The starting design is an 87-residue minibinder that lays one face of its β-sheet against acylphosphatase. All structures and binding effects described here are predictions, and none has been measured.

Target sequence: MSDDERATSDDGRVRAHVHVTGRVQGVFYRASTRDAARERGVDGWVRNLDDGRVEAVFEGPGDAVEAMVEWCETGSPAASVEGVDVASEAPEGITGFEIRR

Starting design: SLMDLIANMFYDEETRLFWLYIFDKEDDSVGFLITLYNVPESEVSLVRRVGNEELERYGRDLERLKERLEERFRSLGFEFETKVYGR

In silico complex, binder last:
């Protein structure tokens, strides 16, 4: 757990911007991501990209966001994740978790 | 309301799992997954055929398609579970 998750922010929020490669479209990856995020109280969004990747943003408590990034390595039941690229960003105050176009 | 449904089907010979994903063509976050357990390789074509036949018959009625697939897989003796996505 990073120091950002415990000490450095007024509300302890972090934001992760994630790109997922592999067999990740047409396997309910986005719906599973939304369900997982909502279960963990993580805000943000997830969408399919035209190049076959899935793009997501997770914003919330540091430990919950870290758990979501870890979840992305597995994804939905038949997903075959080949890679998860993660970038940290400043929180933007997004609320709720939705599937985006 | 009626939908326009499509299927993705995957088989893993090492685990003998067969995944049948049915989803709305216009909103692929809505639909269901049937996971069939212990499917021998020799029965994969049968499972695909059942999936395709029922999709052709009921591919505009999500709930009916789910019920028909479950009925057919049960009557054929497959062990399976269903997970519903969306609503």
């Amino acid at each position: 757990m990073s120091d950002d998750e415990r000490a450095t922010s007024d509300d302890g929020r972090v934001r992760a911007h994630v790109h997922v490669t592999g067999r990740v479209q047409g396997v309910f990856y986005r719906a599973s991501t939304r369900d997982a995020a909502r279960e963990r109280g993580v805000d943000g969004w997830v969408r399919n990209l035209d190049d076959g990747r899935v793009e997501a943003v997770f914003e919330g408590p540091g430990d919950a966001v870290e758990a979501m990034v870890e979840w992305c390595e597995t994804g939905s039941p038949a997903a075959s994740v080949e890679g998860v690229d993660v970038a940290s960003e400043a929180p933007e105050g997004i609320t709720g978790f939705e599937i985006r176009r | 309301s009626l939908m326009d449904l499509i299927a993705n089907m995957f088989y893993d010979e090492e685990t003998r799992l067969f995944w049948l994903y049915i989803f709305d063509k216009e909103d692929d976050s809505v639909g269901f997954l049937i996971t069939l357990y212990n499917v021998p390789e020799s029965e994969v074509s049968l499972v695909r055929r059942v999936g395709n036949e029922e999709l052709e018959r009921y591919g505009r009625d999500l709930e009916r398609l789910k019920e028909r697939l479950e009925e057919r897989f049960r009557s054929l003796g497959f062990e399976f579970e269903t997970k519903v996505y969306g609503r």

Much of the sheet meets the target loop formed by Gly26, Val27 and Phe28. The binder's Asn8 hydrogen-bonds to the backbone of target Gly26, its Phe10 rests against target Arg23 and Val27, and its Phe23 and Tyr85 contact target Phe28. Binder Tyr21 reaches across target Val27, Phe28 and Ala78, hydrogen-bonding to the backbone of that alanine. Nearby, binder Trp19 covers target Ala78 and binder Leu33 meets target Pro77. From a binder loop, Asp28 forms a salt bridge with target Arg30.

## Mutant 1: F10E+F32Y+G86A

What happens when binder Phe10 becomes glutamate, Phe32 tyrosine and Gly86 alanine?

Result: The combination is predicted to be damaging and is dropped. The mutant cannot be placed reliably on the target, so its contacts are unknown. Putting a charge where Phe10 lay against target Arg23 and Val27 is a plausible cause, since binder Phe32 only grazed the target and Gly86 had no consistent contact, but the three effects cannot be separated.

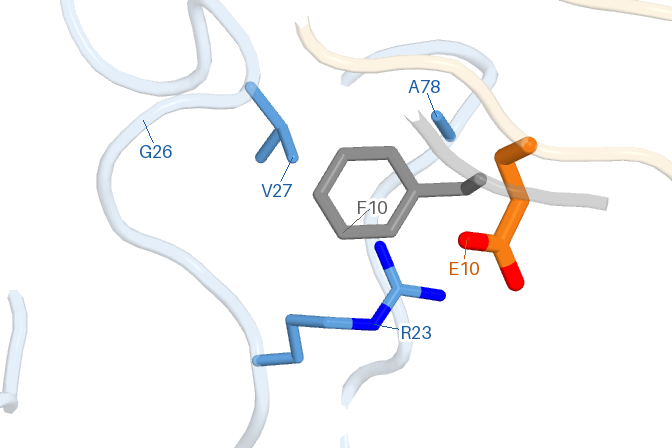
F10E, with the old side chain in gray, the new one in orange, and target Arg23, Gly26, Val27 and Ala78 in blue. Only one of the repeated predictions is pictured each time, with dashes for its possible hydrogen bonds; the discussion ignores those that don't recur across predictions.

## Mutant 2: D28Y

How does tyrosine fare in place of the binder's Asp28?

Result: D28Y is expected to hurt, so the starting design stays. A neutral ring cannot reproduce the salt bridge to target Arg30, and no dependable binding arrangement emerges. This suggests that negative charge is useful here.

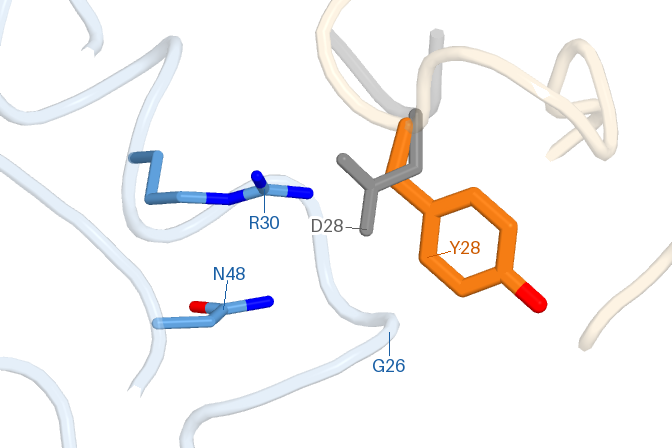
D28Y beside target Gly26, Arg30 and Asn48.

## Mutant 3: Y21T+V30A+Y85E

What if binder Tyr21 becomes threonine, Val30 alanine and Tyr85 glutamate?

Result: This set is computed to be favorable and becomes the best design so far. On the second strand, Thr21 keeps contact with target Phe28, gives up Val27 and Ala78, and hydrogen-bonds to the target's Gly26 backbone instead. Binder Ala30 only brushes target Phe28, as valine did. Glu85 still lies against that ring, but brings its charge near target Asp35. A net gain does not show that each substitution helps.

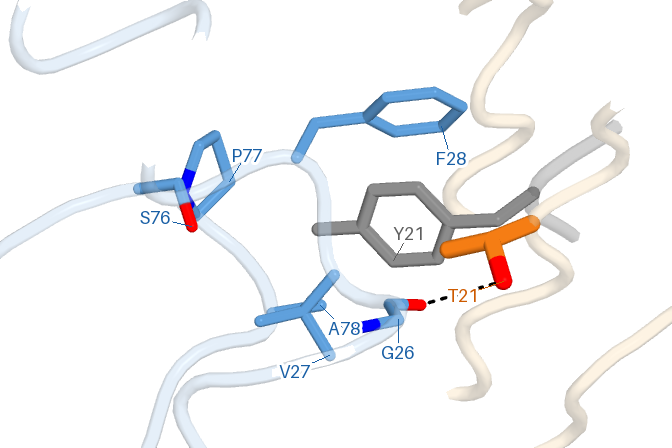
Y21T among target Gly26, Val27, Phe28, Pro77 and Ala78.

## Mutant 4: T21I

What does isoleucine do in place of the new binder Thr21?

Result: T21I is predicted to be advantageous and is carried forward. The hydrogen bond to target Gly26 goes, but the side chain now contacts target Val27 as well as Phe28. Both threonine and isoleucine are β-branched and suit a strand, so the likely difference is the extra nonpolar surface against these hydrophobic neighbors.

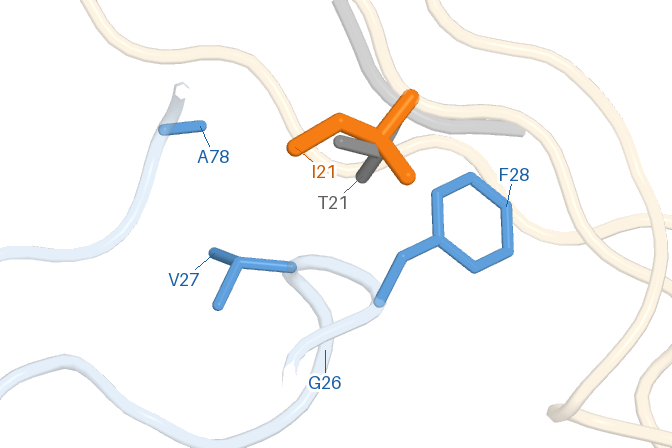
T21I with target Gly26, Val27, Phe28 and Ala78.

## Mutant 5: F10M

How does methionine compare with Phe10 on the binder's first strand?

Result: F10M is predicted to be very harmful and is discarded. Methionine touches the same target residues, Arg23 and Val27, and binder Asp28 even gains a hydrogen bond to target Asn48. The contacts do not explain the drop. Perhaps a flat, rigid ring fills this space better than a flexible chain.

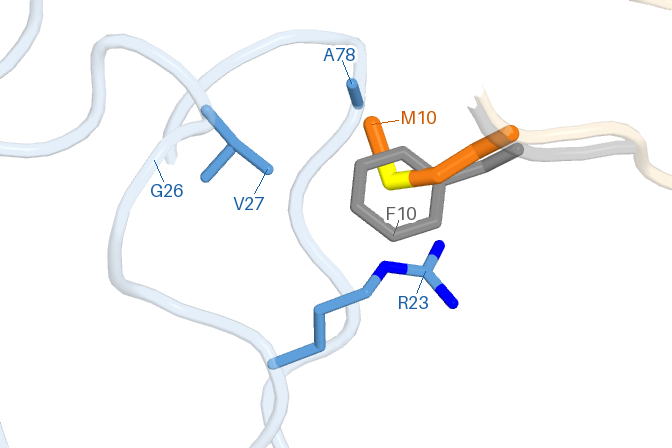
F10M near target Arg23, Gly26, Val27 and Ala78.

## Mutant 6: W19V+I21T+G86Q

What follows when binder Trp19 becomes valine, Ile21 threonine and Gly86 glutamine?

Result: The trio is computed to be strongly unfavorable and is not kept. Its position on the target is uncertain. I21T undoes the previous gain, and valine has much less surface than tryptophan to offer target Ala78, so both may contribute. Binder Gly86 had only skimmed target Arg34.

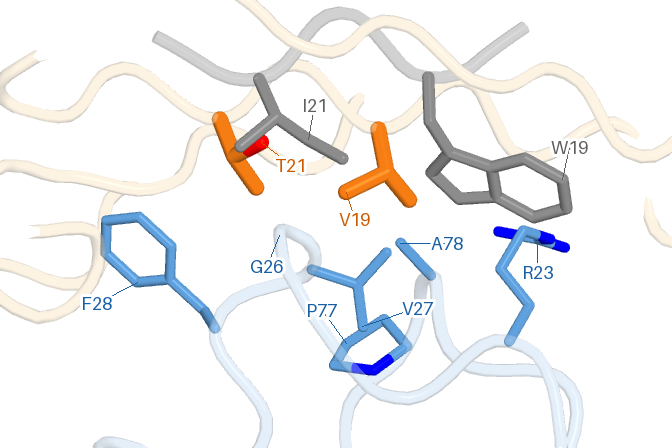
I21T and W19V with target Arg23, Val27, Phe28, Pro77 and Ala78.

## Mutant 7: S29D

What is the effect of aspartate at Ser29, in the binder loop after the second strand?

Result: S29D is expected to help and joins the best design so far. Serine made only glancing contact with target Phe28, Ala31 and Ile99. Aspartate settles against target Arg30 and Ile99 and forms salt bridges with target Arg30 and Arg101. Binder Asp27 and Asp28 now pair with Arg101 too. Three consecutive acidic residues appear well matched to this basic patch.

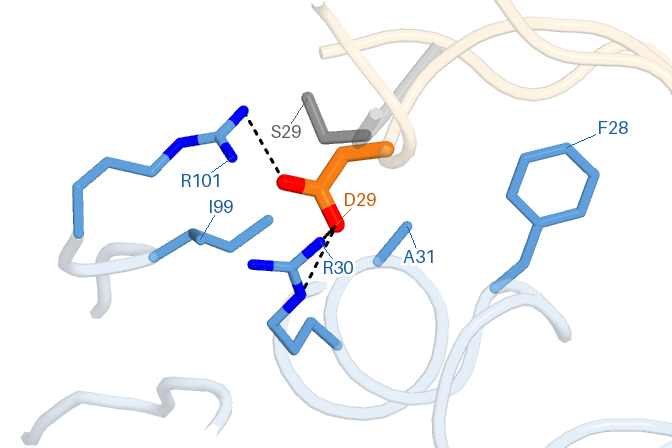
S29D alongside target Phe28, Arg30, Ala31, Ile99 and Arg101.

## Mutant 8: I21M+D29L+G86W

How does the binder respond to methionine at 21, leucine at 29 and tryptophan at 86?

Result: Together they are predicted to be severely damaging, and none is retained. No trustworthy complex is obtained. Leucine cannot maintain the salt bridges to target Arg30 and Arg101, which is one likely cost. Replacing binder Ile21, by now in contact with target Val27, Phe28 and Ala78, or adding bulk at 86 could also matter.

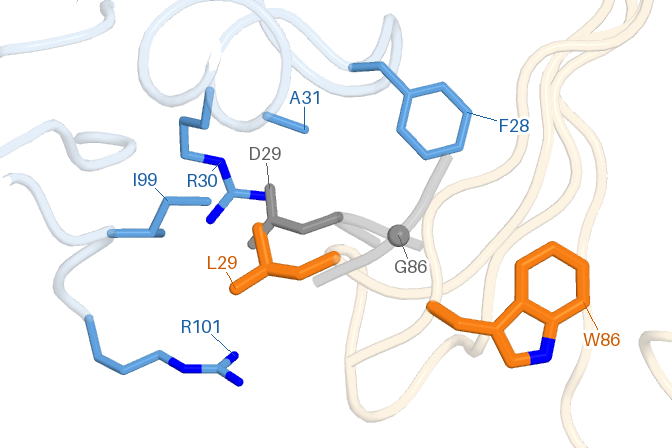
D29L and G86W with target Phe28, Arg30, Ile99 and Arg101.

## Mutant 9: W19E

What happens with glutamate in place of the binder's Trp19?

Result: W19E is expected to hurt badly, so tryptophan stays. Glutamate still touches target Ala78 and adds a salt bridge to target Arg23. Elsewhere, binder Phe23 gains contact with target Gly26, while binder Leu33 loses target Pro77. The new charge pair apparently cannot make up for a broad aromatic surface, perhaps because a carboxylate is costly to draw out of water.

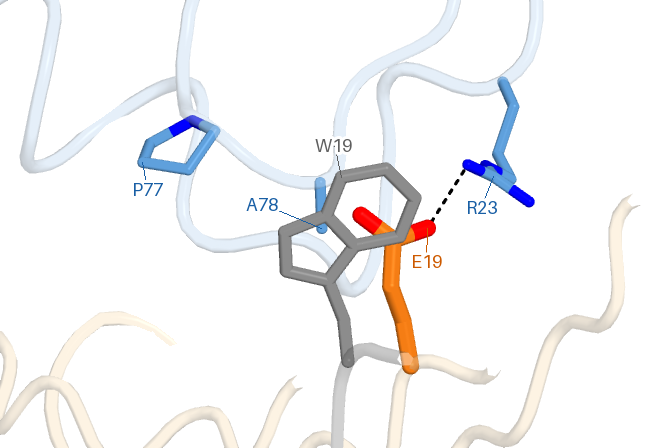
W19E next to target Arg23, Pro77 and Ala78.

## Mutant 10: I22N+D29W+F32V

What if binder Ile22 becomes asparagine, Asp29 tryptophan and Phe32 valine?

Result: This mutant is computed to be highly unfavorable and is set aside. It has no reliable placement, and tryptophan lacks the charge that paired with target Arg30 and Arg101. Binder Ile22 and Phe32 hardly reached target Phe28, but as hydrophobic strand residues they may support the binder's own fold.

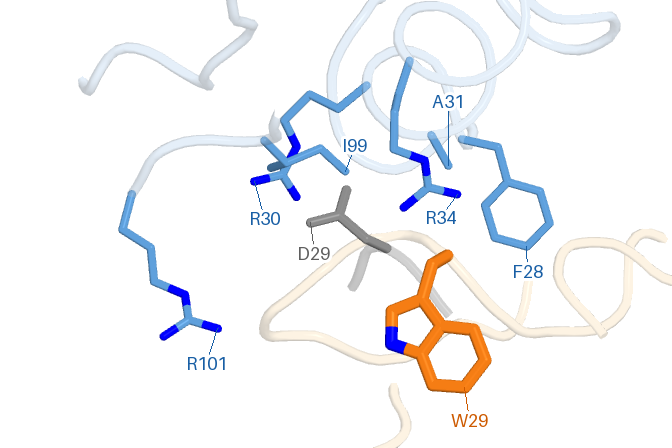
D29W amid target Phe28, Arg30, Arg34, Ile99 and Arg101.

## Mutant 11: F10Y+W19Y+I21R

How do tyrosines at binder positions 10 and 19 fare alongside arginine at 21?

Result: The three are predicted to be very harmful and are dropped. The binding geometry is unresolved. Arginine would put a charge where isoleucine met the target's nonpolar Val27, Phe28 and Ala78. That makes it a reasonable suspect, although neither tyrosine is cleared by this mutant.

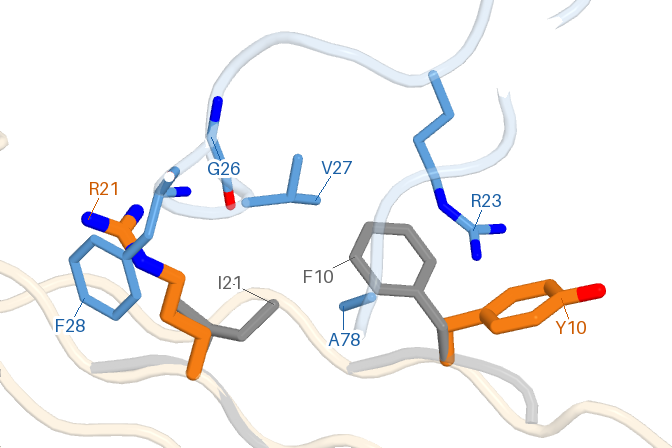
I21R and F10Y, overlaid on the earlier design's pose, with target Arg23, Val27, Phe28 and Ala78.

## Mutant 12: E85Y+R87P

What comes of changing Glu85 to tyrosine and Arg87 to proline in the binder's tail?

Result: The pair is predicted to be helpful, giving a new best design so far. Tyr85 contacts target Phe28 as glutamate did, without placing a negative charge near target Asp35. Pro87, like the arginine before it, scarcely touches target Arg34, and binder Ile21 loses contact with target Ala78. Relief of charge repulsion is a plausible explanation, though either substitution could contribute.

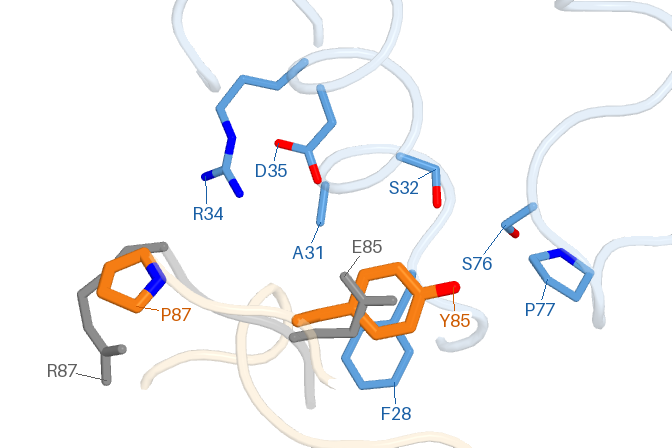
E85Y and R87P near target Phe28, Ala31, Arg34 and Asp35.

## Mutant 13: W19Y+D29S+G86E

What happens when binder Trp19 becomes tyrosine, Asp29 serine and Gly86 glutamate?

Result: The set is computed to be unfavorable and is not adopted. Tyr19 preserves contact with target Ala78, and Glu86 keeps the backbone hydrogen bond that Gly86 now makes to target Arg34. The clearest loss is at Ser29, which gives up both salt bridges and only skims the target.

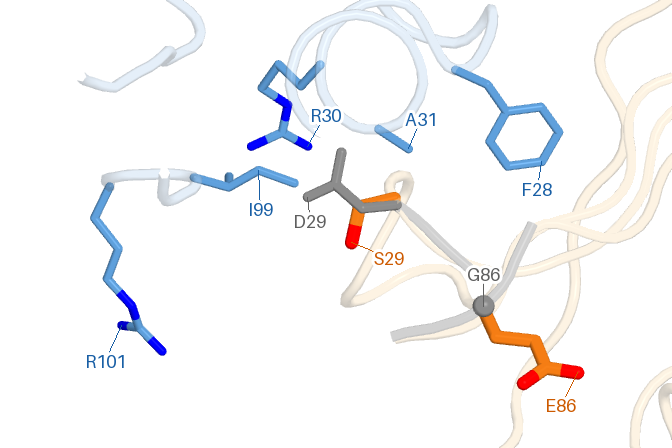
D29S and G86E with target Phe28, Arg30, Ile99 and Arg101.

## Mutant 14: D29S

What does serine at binder position 29 do on its own?

Result: D29S is predicted to be damaging, so aspartate remains. The salt bridges to target Arg30 and Arg101 disappear, and contact with target Ile99 becomes marginal. This mirrors mutant 7 and could account for the decline in mutant 13.

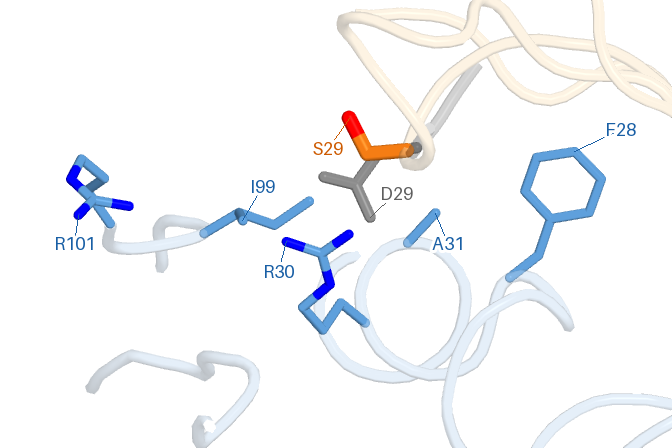
D29S beside target Phe28, Arg30, Ala31, Ile99 and Arg101.

## Mutant 15: W19Y+G86T

How does the binder fare with tyrosine at 19 and threonine at 86?

Result: The pair is predicted to be tolerated, with no clear gain, and is not carried forward. Tyr19 covers target Ala78, although binder Leu33 loses a contact it has acquired with target Phe28. Thr86 retains the hydrogen bond to target Arg34, which uses the binder's backbone. In this pairing at least, another aromatic ring seems able to stand in for tryptophan.

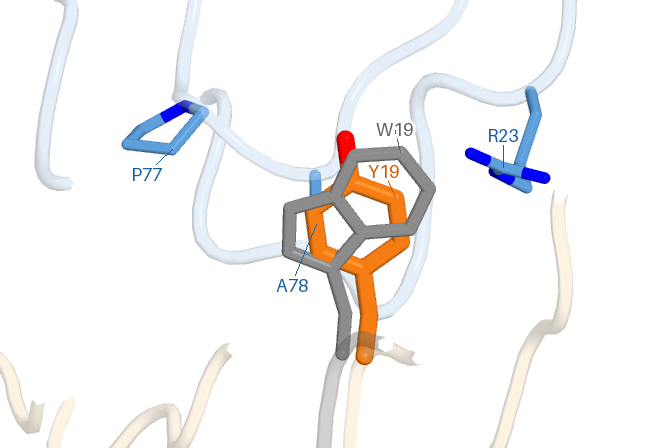
W19Y by target Arg23, Pro77 and Ala78.

## Mutant 16: Y85E

What is the effect of changing only binder Tyr85 to glutamate?

Result: Y85E is expected to hurt, and tyrosine is kept. Glutamate still reaches target Phe28, but offers it no ring and again sits close to target Asp35. This suggests that mutant 3 improved despite Y85E: a favorable combination can conceal an unfavorable member.

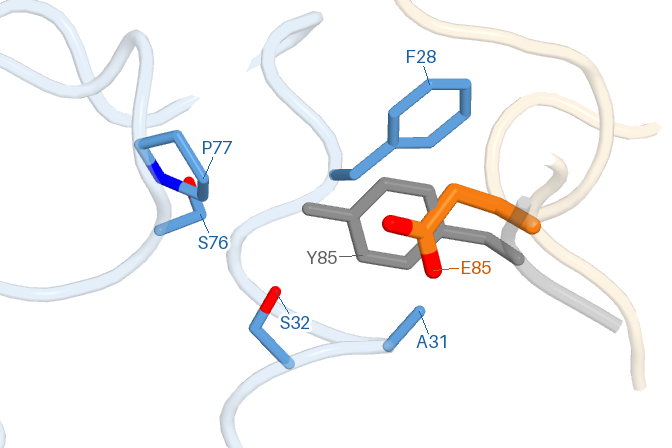
Y85E with target Phe28, Ala31, Ser32, Ser76 and Pro77.

## The final design

The best design overall is mutant 12, which is predicted to be far better than the start and has a confidently modelled interface. Its net substitutions are Y21I+S29D+V30A+R87P.

Final sequence: SLMDLIANMFYDEETRLFWLIIFDKEDDDAGFLITLYNVPESEVSLVRRVGNEELERYGRDLERLKERLEERFRSLGFEFETKVYGP

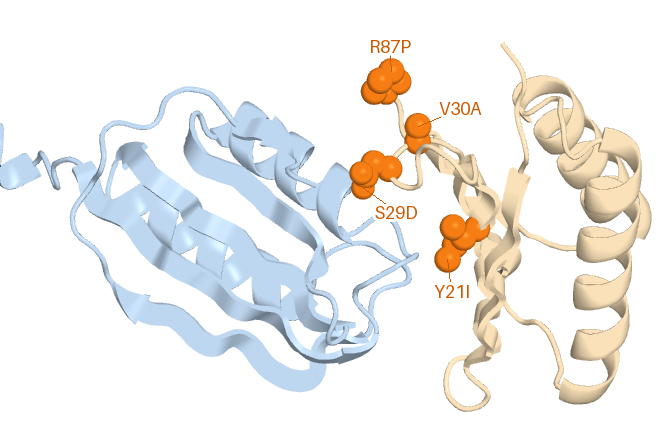
The whole final complex, with the target in pale blue, the binder in pale orange and the side chains that differ from the start as orange spheres.

## What this target wants

The predictions favor a nonpolar face over the target's Val27, Phe28, Pro77 and Ala78. On the binder, that means phenylalanine at 10, a large aromatic at 19, isoleucine at 21 and tyrosine at 85. Binder Phe23 and Leu33 complete the face and Asn8 hydrogen-bonds to target Gly26, though these three are never varied. Beside this core, the predictions favor aspartates at binder positions 27 to 29, facing target Arg30 and Arg101, with direct support for those at 28 and 29. Binder position 86 reaches target Arg34 through its backbone.

The predictions disfavor removing the charge from binder position 28 or 29, trading the ring at 10 for methionine, and placing glutamate at 19 or 85. An added polar contact is no guarantee of improvement: salt bridges are expected to help at the target's arginine patch, but not at the price of aromatic packing in the core.